The target is an AraC family transcriptional regulator from Spiroplasma.

Target sequence: MKKLKSIFTINRGIIISRHEHFENNCPNCKSNTYFIKQQWNYESKKFCIQINKKFITQKGDILIKTNYPFKIKYIKDNENLVVSANHIIIKSSLVANLIDTEELSIFLEKKLINPFLKAVNNFENKYSKTLNKNIIENFKINIIDFKNKMRKRKVNNKDEVVKTKNYLDKKILSINDLLEQKVLNQKQFDELKNEIIDILFN

Starting minibinder sequence: DEEERNKRIAERLLRAARQIEKEAGSGNSSSRLRSLLAKLKKEIELFYASLDDDLKKILKELLDQAKTPEEEASGVIFFVEVFED

Co-folded model of the target and the binder:
């Protein structure tokens, strides 16, 4: 069992009004423009803003609404959402190919978000309660329970074999890094490695 | 041994908190509720000593926000079920 903060980069959002941003075409931006969509709101306008991309969503990230009622969302697409101060983002970038963060988001809803909501519903001032970053960071998971299932590939030609091996080699390097960082123990590493090898030869 | 002792402390704490929920739900017996609350506070102190600094801070924040025995019990149940199981 490992704390989420030992596996993922976890960030609180920003106060958007403290940063220069433009609702209409940004006169000064080029390729570094990020578009803003409000989380859980109706129609949101796109903004141009210059911020650290750790506060921008990417596919595979998990977004948590920290004010009542608490919610959780798996980021399916590279929508480039800016994470606001009432949210926590769990960045998937270190583990994107190894951990099924969509399955993890379902588990977190059941085992963390909903239990906290249930507990807070008994409080007189529930609307002022927050799901603090330290609660999320110190929640423990068994990493193996969320391993990404690799799709078996039909190998029809030499180019497909090379592409498949390169993909699998990258995944093996990623789990070696997790073992060296002590996110995985040796048993967990061996199980993930065997699954990766099994996809290659089956 | 230390891990097993900590599990027994957590189980006692959870039982004490669940008893408060039961008695508060009945809506009477202030003498019994005061007795159960005193027992809960004792078990909290024993359990608190077993926690790392991050978990101590979380539990303290949950307890500081509780205004009633019911709220205190809810915070404790959440904490034990989420962080010890």

All structures and binding changes here come from a computational model, not from measurement.

The first mutant is I58L/E71Y/F83M. In the starting baseline, binder Ile58 and Phe83 both rest against target Ile135 and Asn138, while Glu71 touches target Phe123 and hydrogen-bonds to the Glu124 backbone. Predicted binding is greatly reduced. No reliable pose emerges; reshaping both side chains around Ile135 may spoil the fit, but no substitution can be singled out.

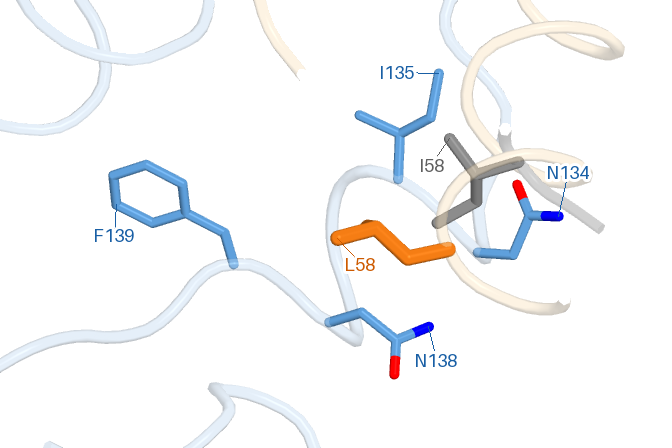
I58L overlaid on the baseline pose, with the old side chain gray, the new one orange, and target Asn134, Ile135, Asn138 and Phe139 blue. Here and below, any dashes link polar atoms that lie close in one sampled model; the description keeps to bonds found in a majority of the models.

D54E/K67M/F78Y alters binder Asp54, which forms a salt bridge with target Lys5, the peripheral loop residue Lys67, and Phe78, which sits against target Leu112, Pro115, Phe116 and Ala119. The mutant scores far below the baseline. Its placement is uncertain, possibly because the tyrosine hydroxyl is costly to bury in that nonpolar patch.

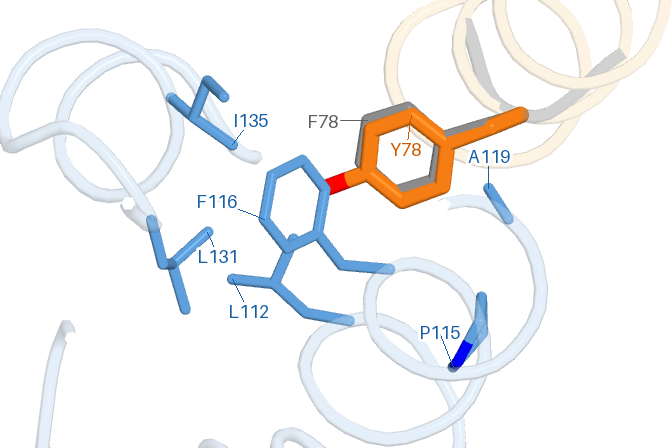
F78Y overlaid on the baseline pose near target Leu112, Pro115, Phe116 and Ala119.

K39I/L62I/V82I puts isoleucine at three binder positions. Lys39 has no stable target contact, Leu62 grazes target Phe116, and Val82 meets target Phe139. The calculation strongly disfavors this mutant. Ile62 reaches target Ile135 and Ile82 adds Pro115, but binder Ile58 loses Ile135 and Asp52 loses its salt bridge to target Lys3. The new packing may come at the expense of better contacts.

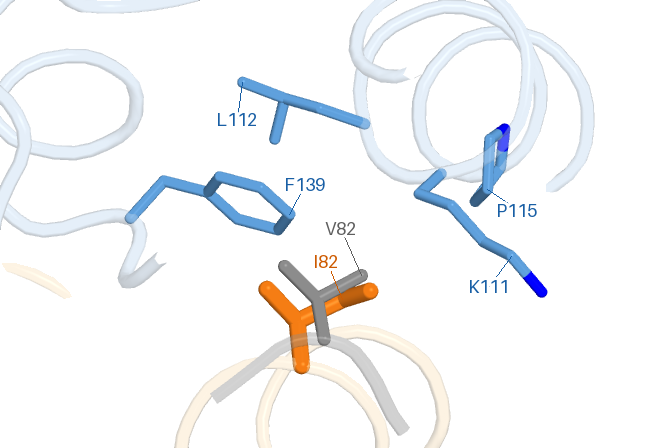
V82I beside target Lys111, Leu112, Pro115 and Phe139.

D54T/F83N replaces the binder acid paired with target Lys5 and the ring lying against target Ile135 and Asn138. It is a much poorer predicted binder. No dependable complex is modelled, plausibly because small, neutral polar residues supply neither the charge nor the hydrophobic surface.

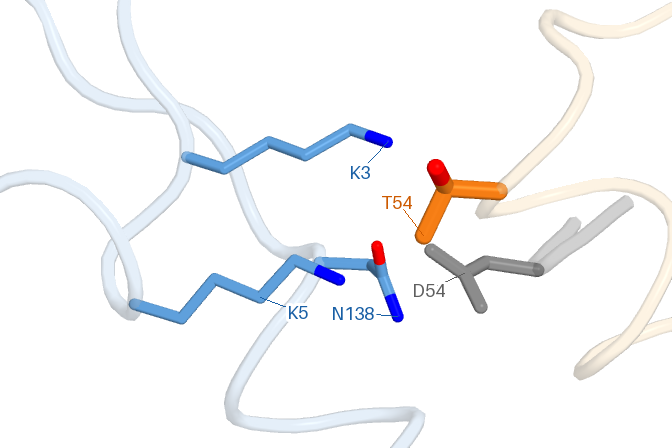
D54T overlaid on the baseline pose near target Lys3, Lys5 and Asn138.

Q65D/G75M changes binder Gln65 in helix 3, which hydrogen-bonds to target Lys129, and Gly75 in helix 4, which has no regular partner. Predicted binding is improved, and this mutant becomes the baseline. Asp65 makes a salt bridge and a backbone hydrogen bond with Lys129, and Met75 reaches target Ala119 and Phe123. Charge pairing, added nonpolar packing or both apparently outweigh lost hydrogen bonds to target Asn122 and Glu124.

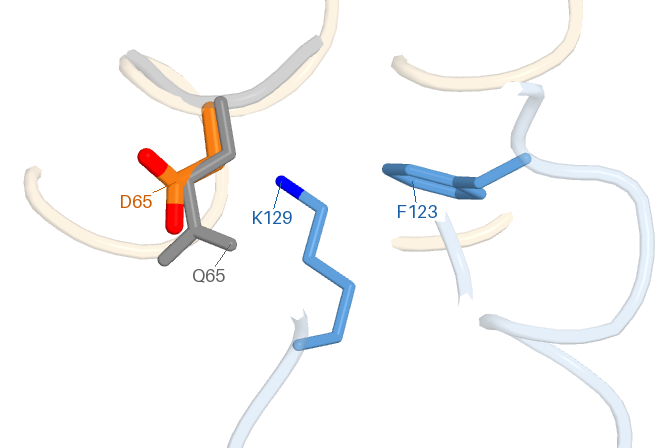
Q65D beside target Phe123 and Lys129.

S74F/F78S/V82Y redistributes bulk along binder helix 4, where Ser74 touches target Ala119, Phe78 covers the patch around target Phe116, and Val82 contacts target Phe139. The mutant comes out far behind in the prediction. Its pose is unresolved, which suggests that rings placed a turn to either side cannot stand in for the central one, or are themselves too large.

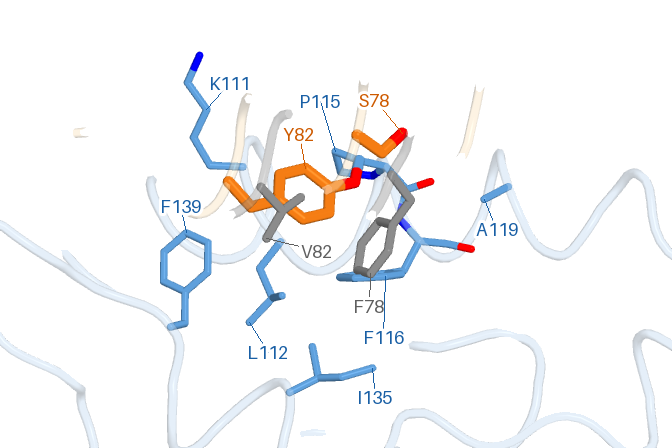
V82Y and F78S with target Leu112, Pro115, Phe116, Ala119 and Phe139.

I58R/L62I/A66D involves binder Ile58, against target Asn134, Ile135 and Asn138; Leu62, now against target Phe116; and Ala66, at the edge of target Phe123. Predicted binding is sharply reduced. The model finds no convincing arrangement, perhaps because two new charges must shed water beside hydrophobic groups.

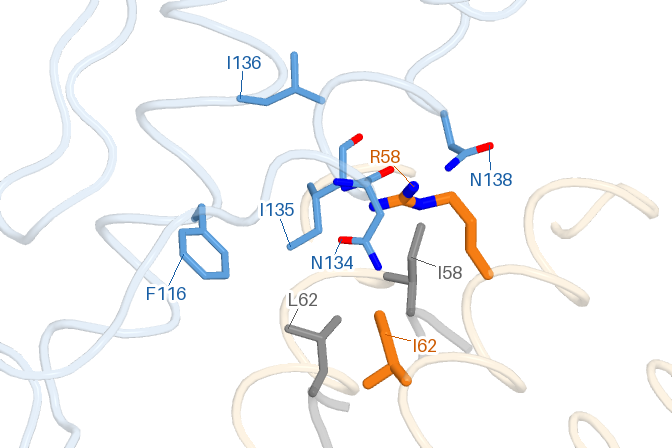
I58R and L62I overlaid on the baseline pose near target Phe116, Asn134, Ile135 and Asn138.

L55F/E71D/F78L enlarges binder Leu55, which has no lasting target contact, and shrinks Glu71 and Phe78, which lie against target Phe123 and the Phe116 patch, respectively. It scores far below the baseline. Phe55 gains target Lys3, Asn138 and Lys140 and Asp71 keeps Phe123, but Leu78 no longer reaches target Leu112, and binder Leu62 loses Phe116. Thinner coverage of the hydrophobic patch is a likely contributor.

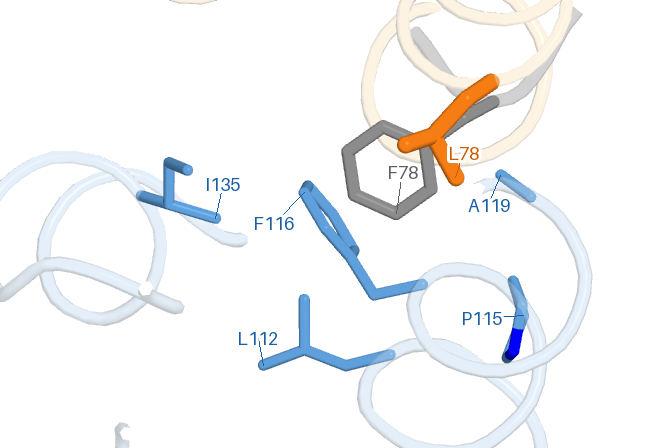
F78L among target Leu112, Pro115, Phe116, Ala119 and Ile135.

E71I/F78I places branched aliphatic residues at the same two binder positions facing target Phe123 and the Phe116 patch. The calculation heavily disfavors the pair. There is no trustworthy pose to inspect, but hydrophobicity alone may not replace a broad, flat ring at position 78; Ile71 could also be responsible.

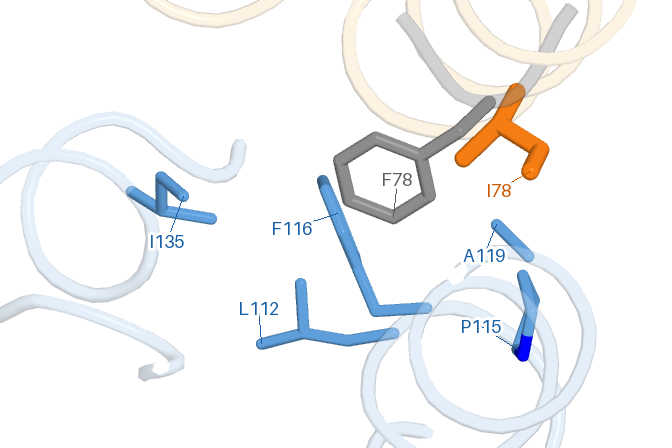
F78I among target Leu112, Pro115, Phe116, Ala119 and Ile135.

D54Q/S74D neutralizes binder Asp54, which now bridges target Lys3 and Lys5, and puts an acid in place of Ser74, beside target Ala119. The result is a far poorer predicted binder. Gln54 only brushes target Asn134 and Asn138, while Asp74 stays against Ala119. The lost salt bridges and an unpaired charge on a nonpolar surface are both plausible costs.

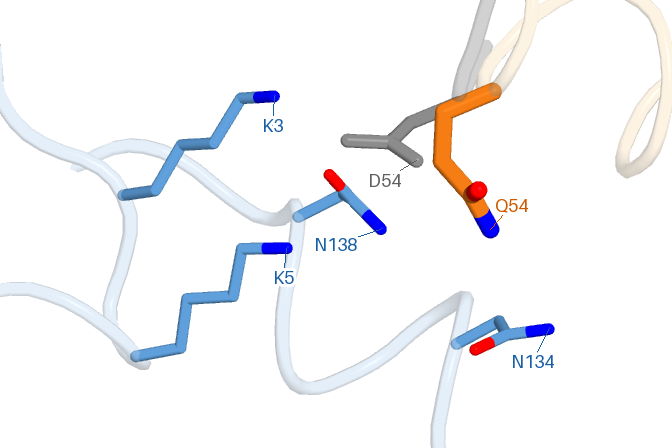
D54Q beside target Lys3, Lys5, Asn134 and Asn138.

Q19R/D65S/E84Q changes binder Asp65, the partner of target Lys129, and two residues without persistent target contacts. Predicted binding is essentially unchanged, and the baseline is retained. Ser65 gives up the salt bridge but keeps the backbone hydrogen bond, so this charge pair seems dispensable.

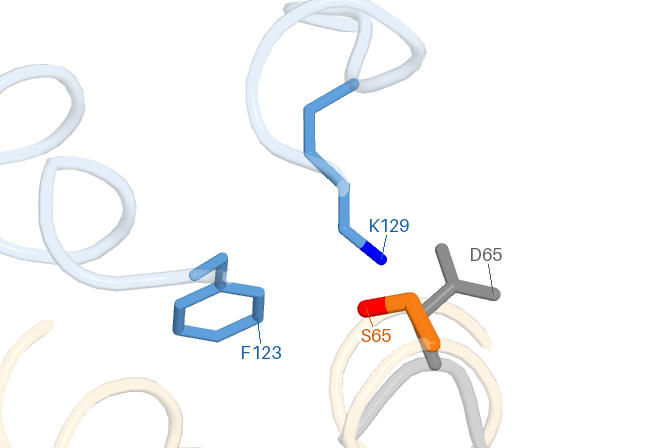
D65S beside target Phe123 and Lys129.

L62S/E70L/F83Y replaces binder Leu62, on target Phe116; Glu70, which has no stable partner; and Phe83, on target Ile135 and Asn138. The mutant comes out ahead in the prediction and is carried forward as the baseline. Ser62 leaves the interface, Leu70 meets target Asn122, and Tyr83 hydrogen-bonds to the Ile135 backbone while lying against Asn138 and Phe139. Binder Glu71 and Ser74 also regain their hydrogen bonds. Tyrosine may help by adding a polar anchor to a retained ring, though its effect is not isolated.

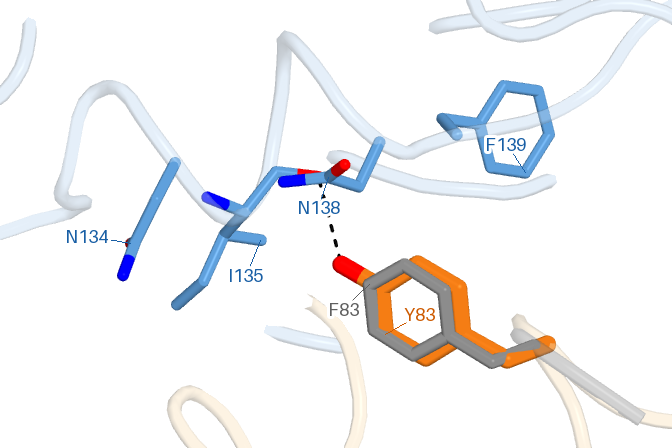
F83Y beside target Asn134, Ile135, Asn138 and Phe139.

L70G/E71K removes the binder leucine on target Asn122 and reverses the charge of Glu71, which bonds to the backbone of target Glu124 despite their like charges. Predicted binding is reduced. Lys71 forms a salt bridge with Glu124, but Gly70 loses Asn122, as does the hydrogen bond from binder Ser74. These losses, and glycine's tendency to loosen helices, may outweigh the new pair.

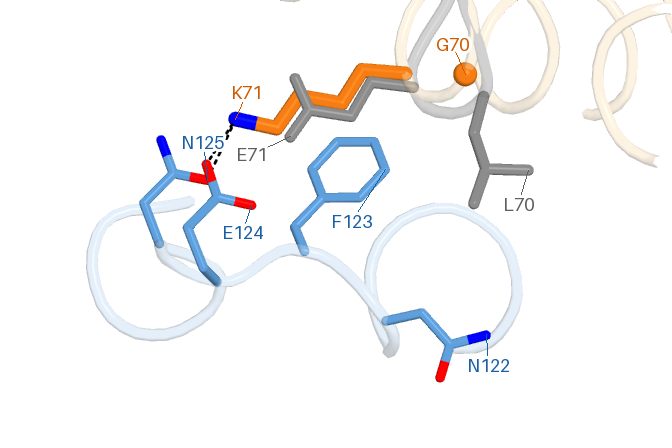
E71K and L70G with target Asn122, Phe123, Glu124 and Asn125.

L70F/M75F/Y83I alters binder Leu70, on target Asn122; Met75, now on target Phe116 and Phe123; and Tyr83, bonded to target Ile135. This mutant scores below the baseline. Phe70 keeps its partner, but Phe75 and Ile83 make only glancing contact, and the tyrosine hydrogen bond disappears. Flexible methionine and long-reaching tyrosine probably fit these sites more closely.

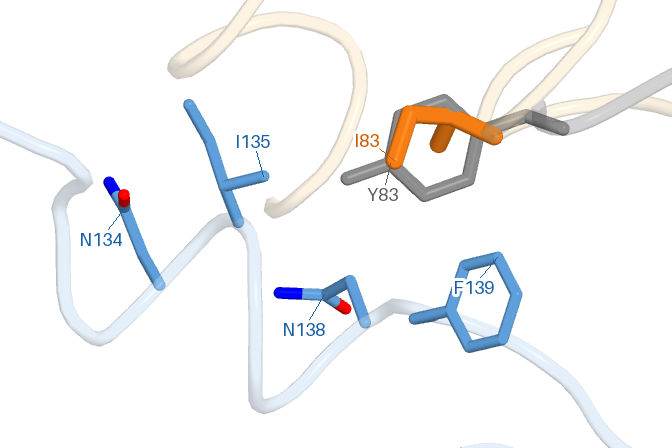
Y83I beside target Asn134, Ile135, Asn138 and Phe139.

D65G/S74A trims binder Asp65, paired with target Lys129, and Ser74, hydrogen-bonded to target Asn122. The prediction is about level, so the baseline stays. Both interactions vanish, but Ala74 fits against target Ala119 and Asn122, and binder Glu61 and Ser62 gain backbone hydrogen bonds with Lys129, which may compensate.

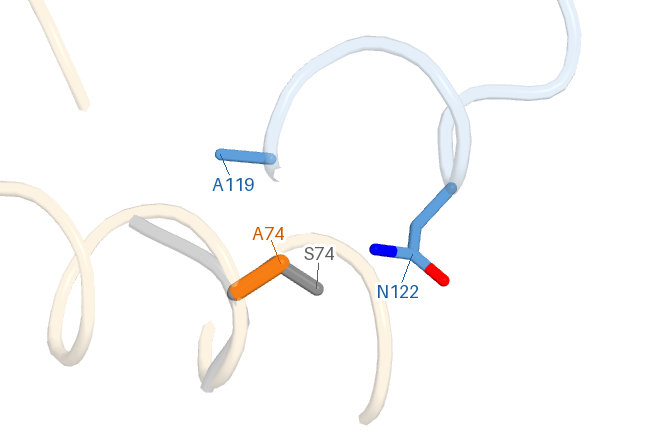
S74A beside target Ala119 and Asn122.

D52Y/T68H/V82D changes binder Asp52, paired with target Lys3; Thr68, a loop residue without a steady partner; and Val82, against target Pro115 and Phe139. The mutant is strongly disfavored by the calculation. It has no well-defined pose, and both removing a salt bridge and pressing a carboxylate against nonpolar rings could contribute.

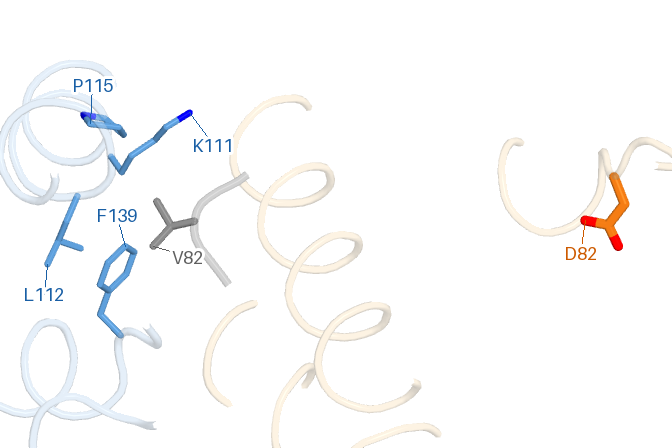
V82D overlaid on the baseline pose near target Lys111, Leu112, Pro115 and Phe139.

The best design carries L62S/Q65D/E70L/G75M/F83Y and is a far better predicted binder than the starting design.

Final sequence: DEEERNKRIAERLLRAARQIEKEAGSGNSSSRLRSLLAKLKKEIELFYASLDDDLKKILKESLDDAKTPLEEASMVIFFVEVYED

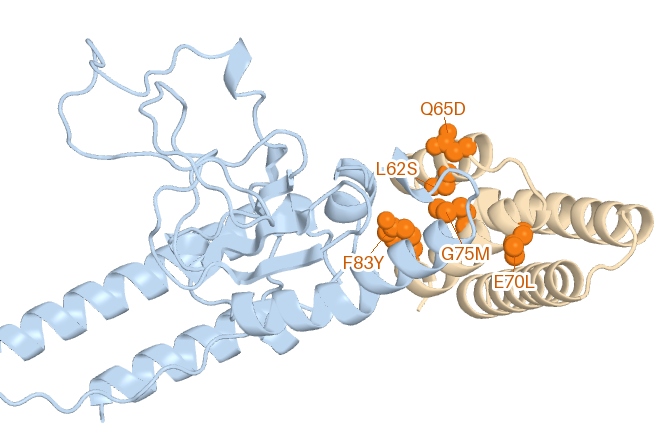
The final complex, with the target pale blue, the binder pale orange and the side chains that differ from the start as orange spheres.

The predictions favor a binder whose helices 3 and 4 cover the target's hydrophobic surface, although every mutant combines substitutions, so individual preferences are inferred. That coverage comes from nonpolar Ile58 on target Ile135, flexible Met75 on Phe116 and Phe123, aromatic Phe78 on Leu112, Pro115 and Phe116, and compact Val82 on Pro115 and Phe139. Around it, the favored binder has a tyrosine at 83 bonding to the target backbone, a leucine at 70 against target Asn122, Glu71 against target Phe123, and aspartates at 52 and 54 facing target Lys3 and Lys5.

Binder position 65 tolerates losing its charge, and position 74 accepts either serine or alanine. The calculation disfavors mutants that replace Phe78, put charges at 58, 74 or 82, remove the ring at 83, or give up either aspartate at 52 or 54. Extra contacts elsewhere do not rescue predicted binding when these features are disturbed.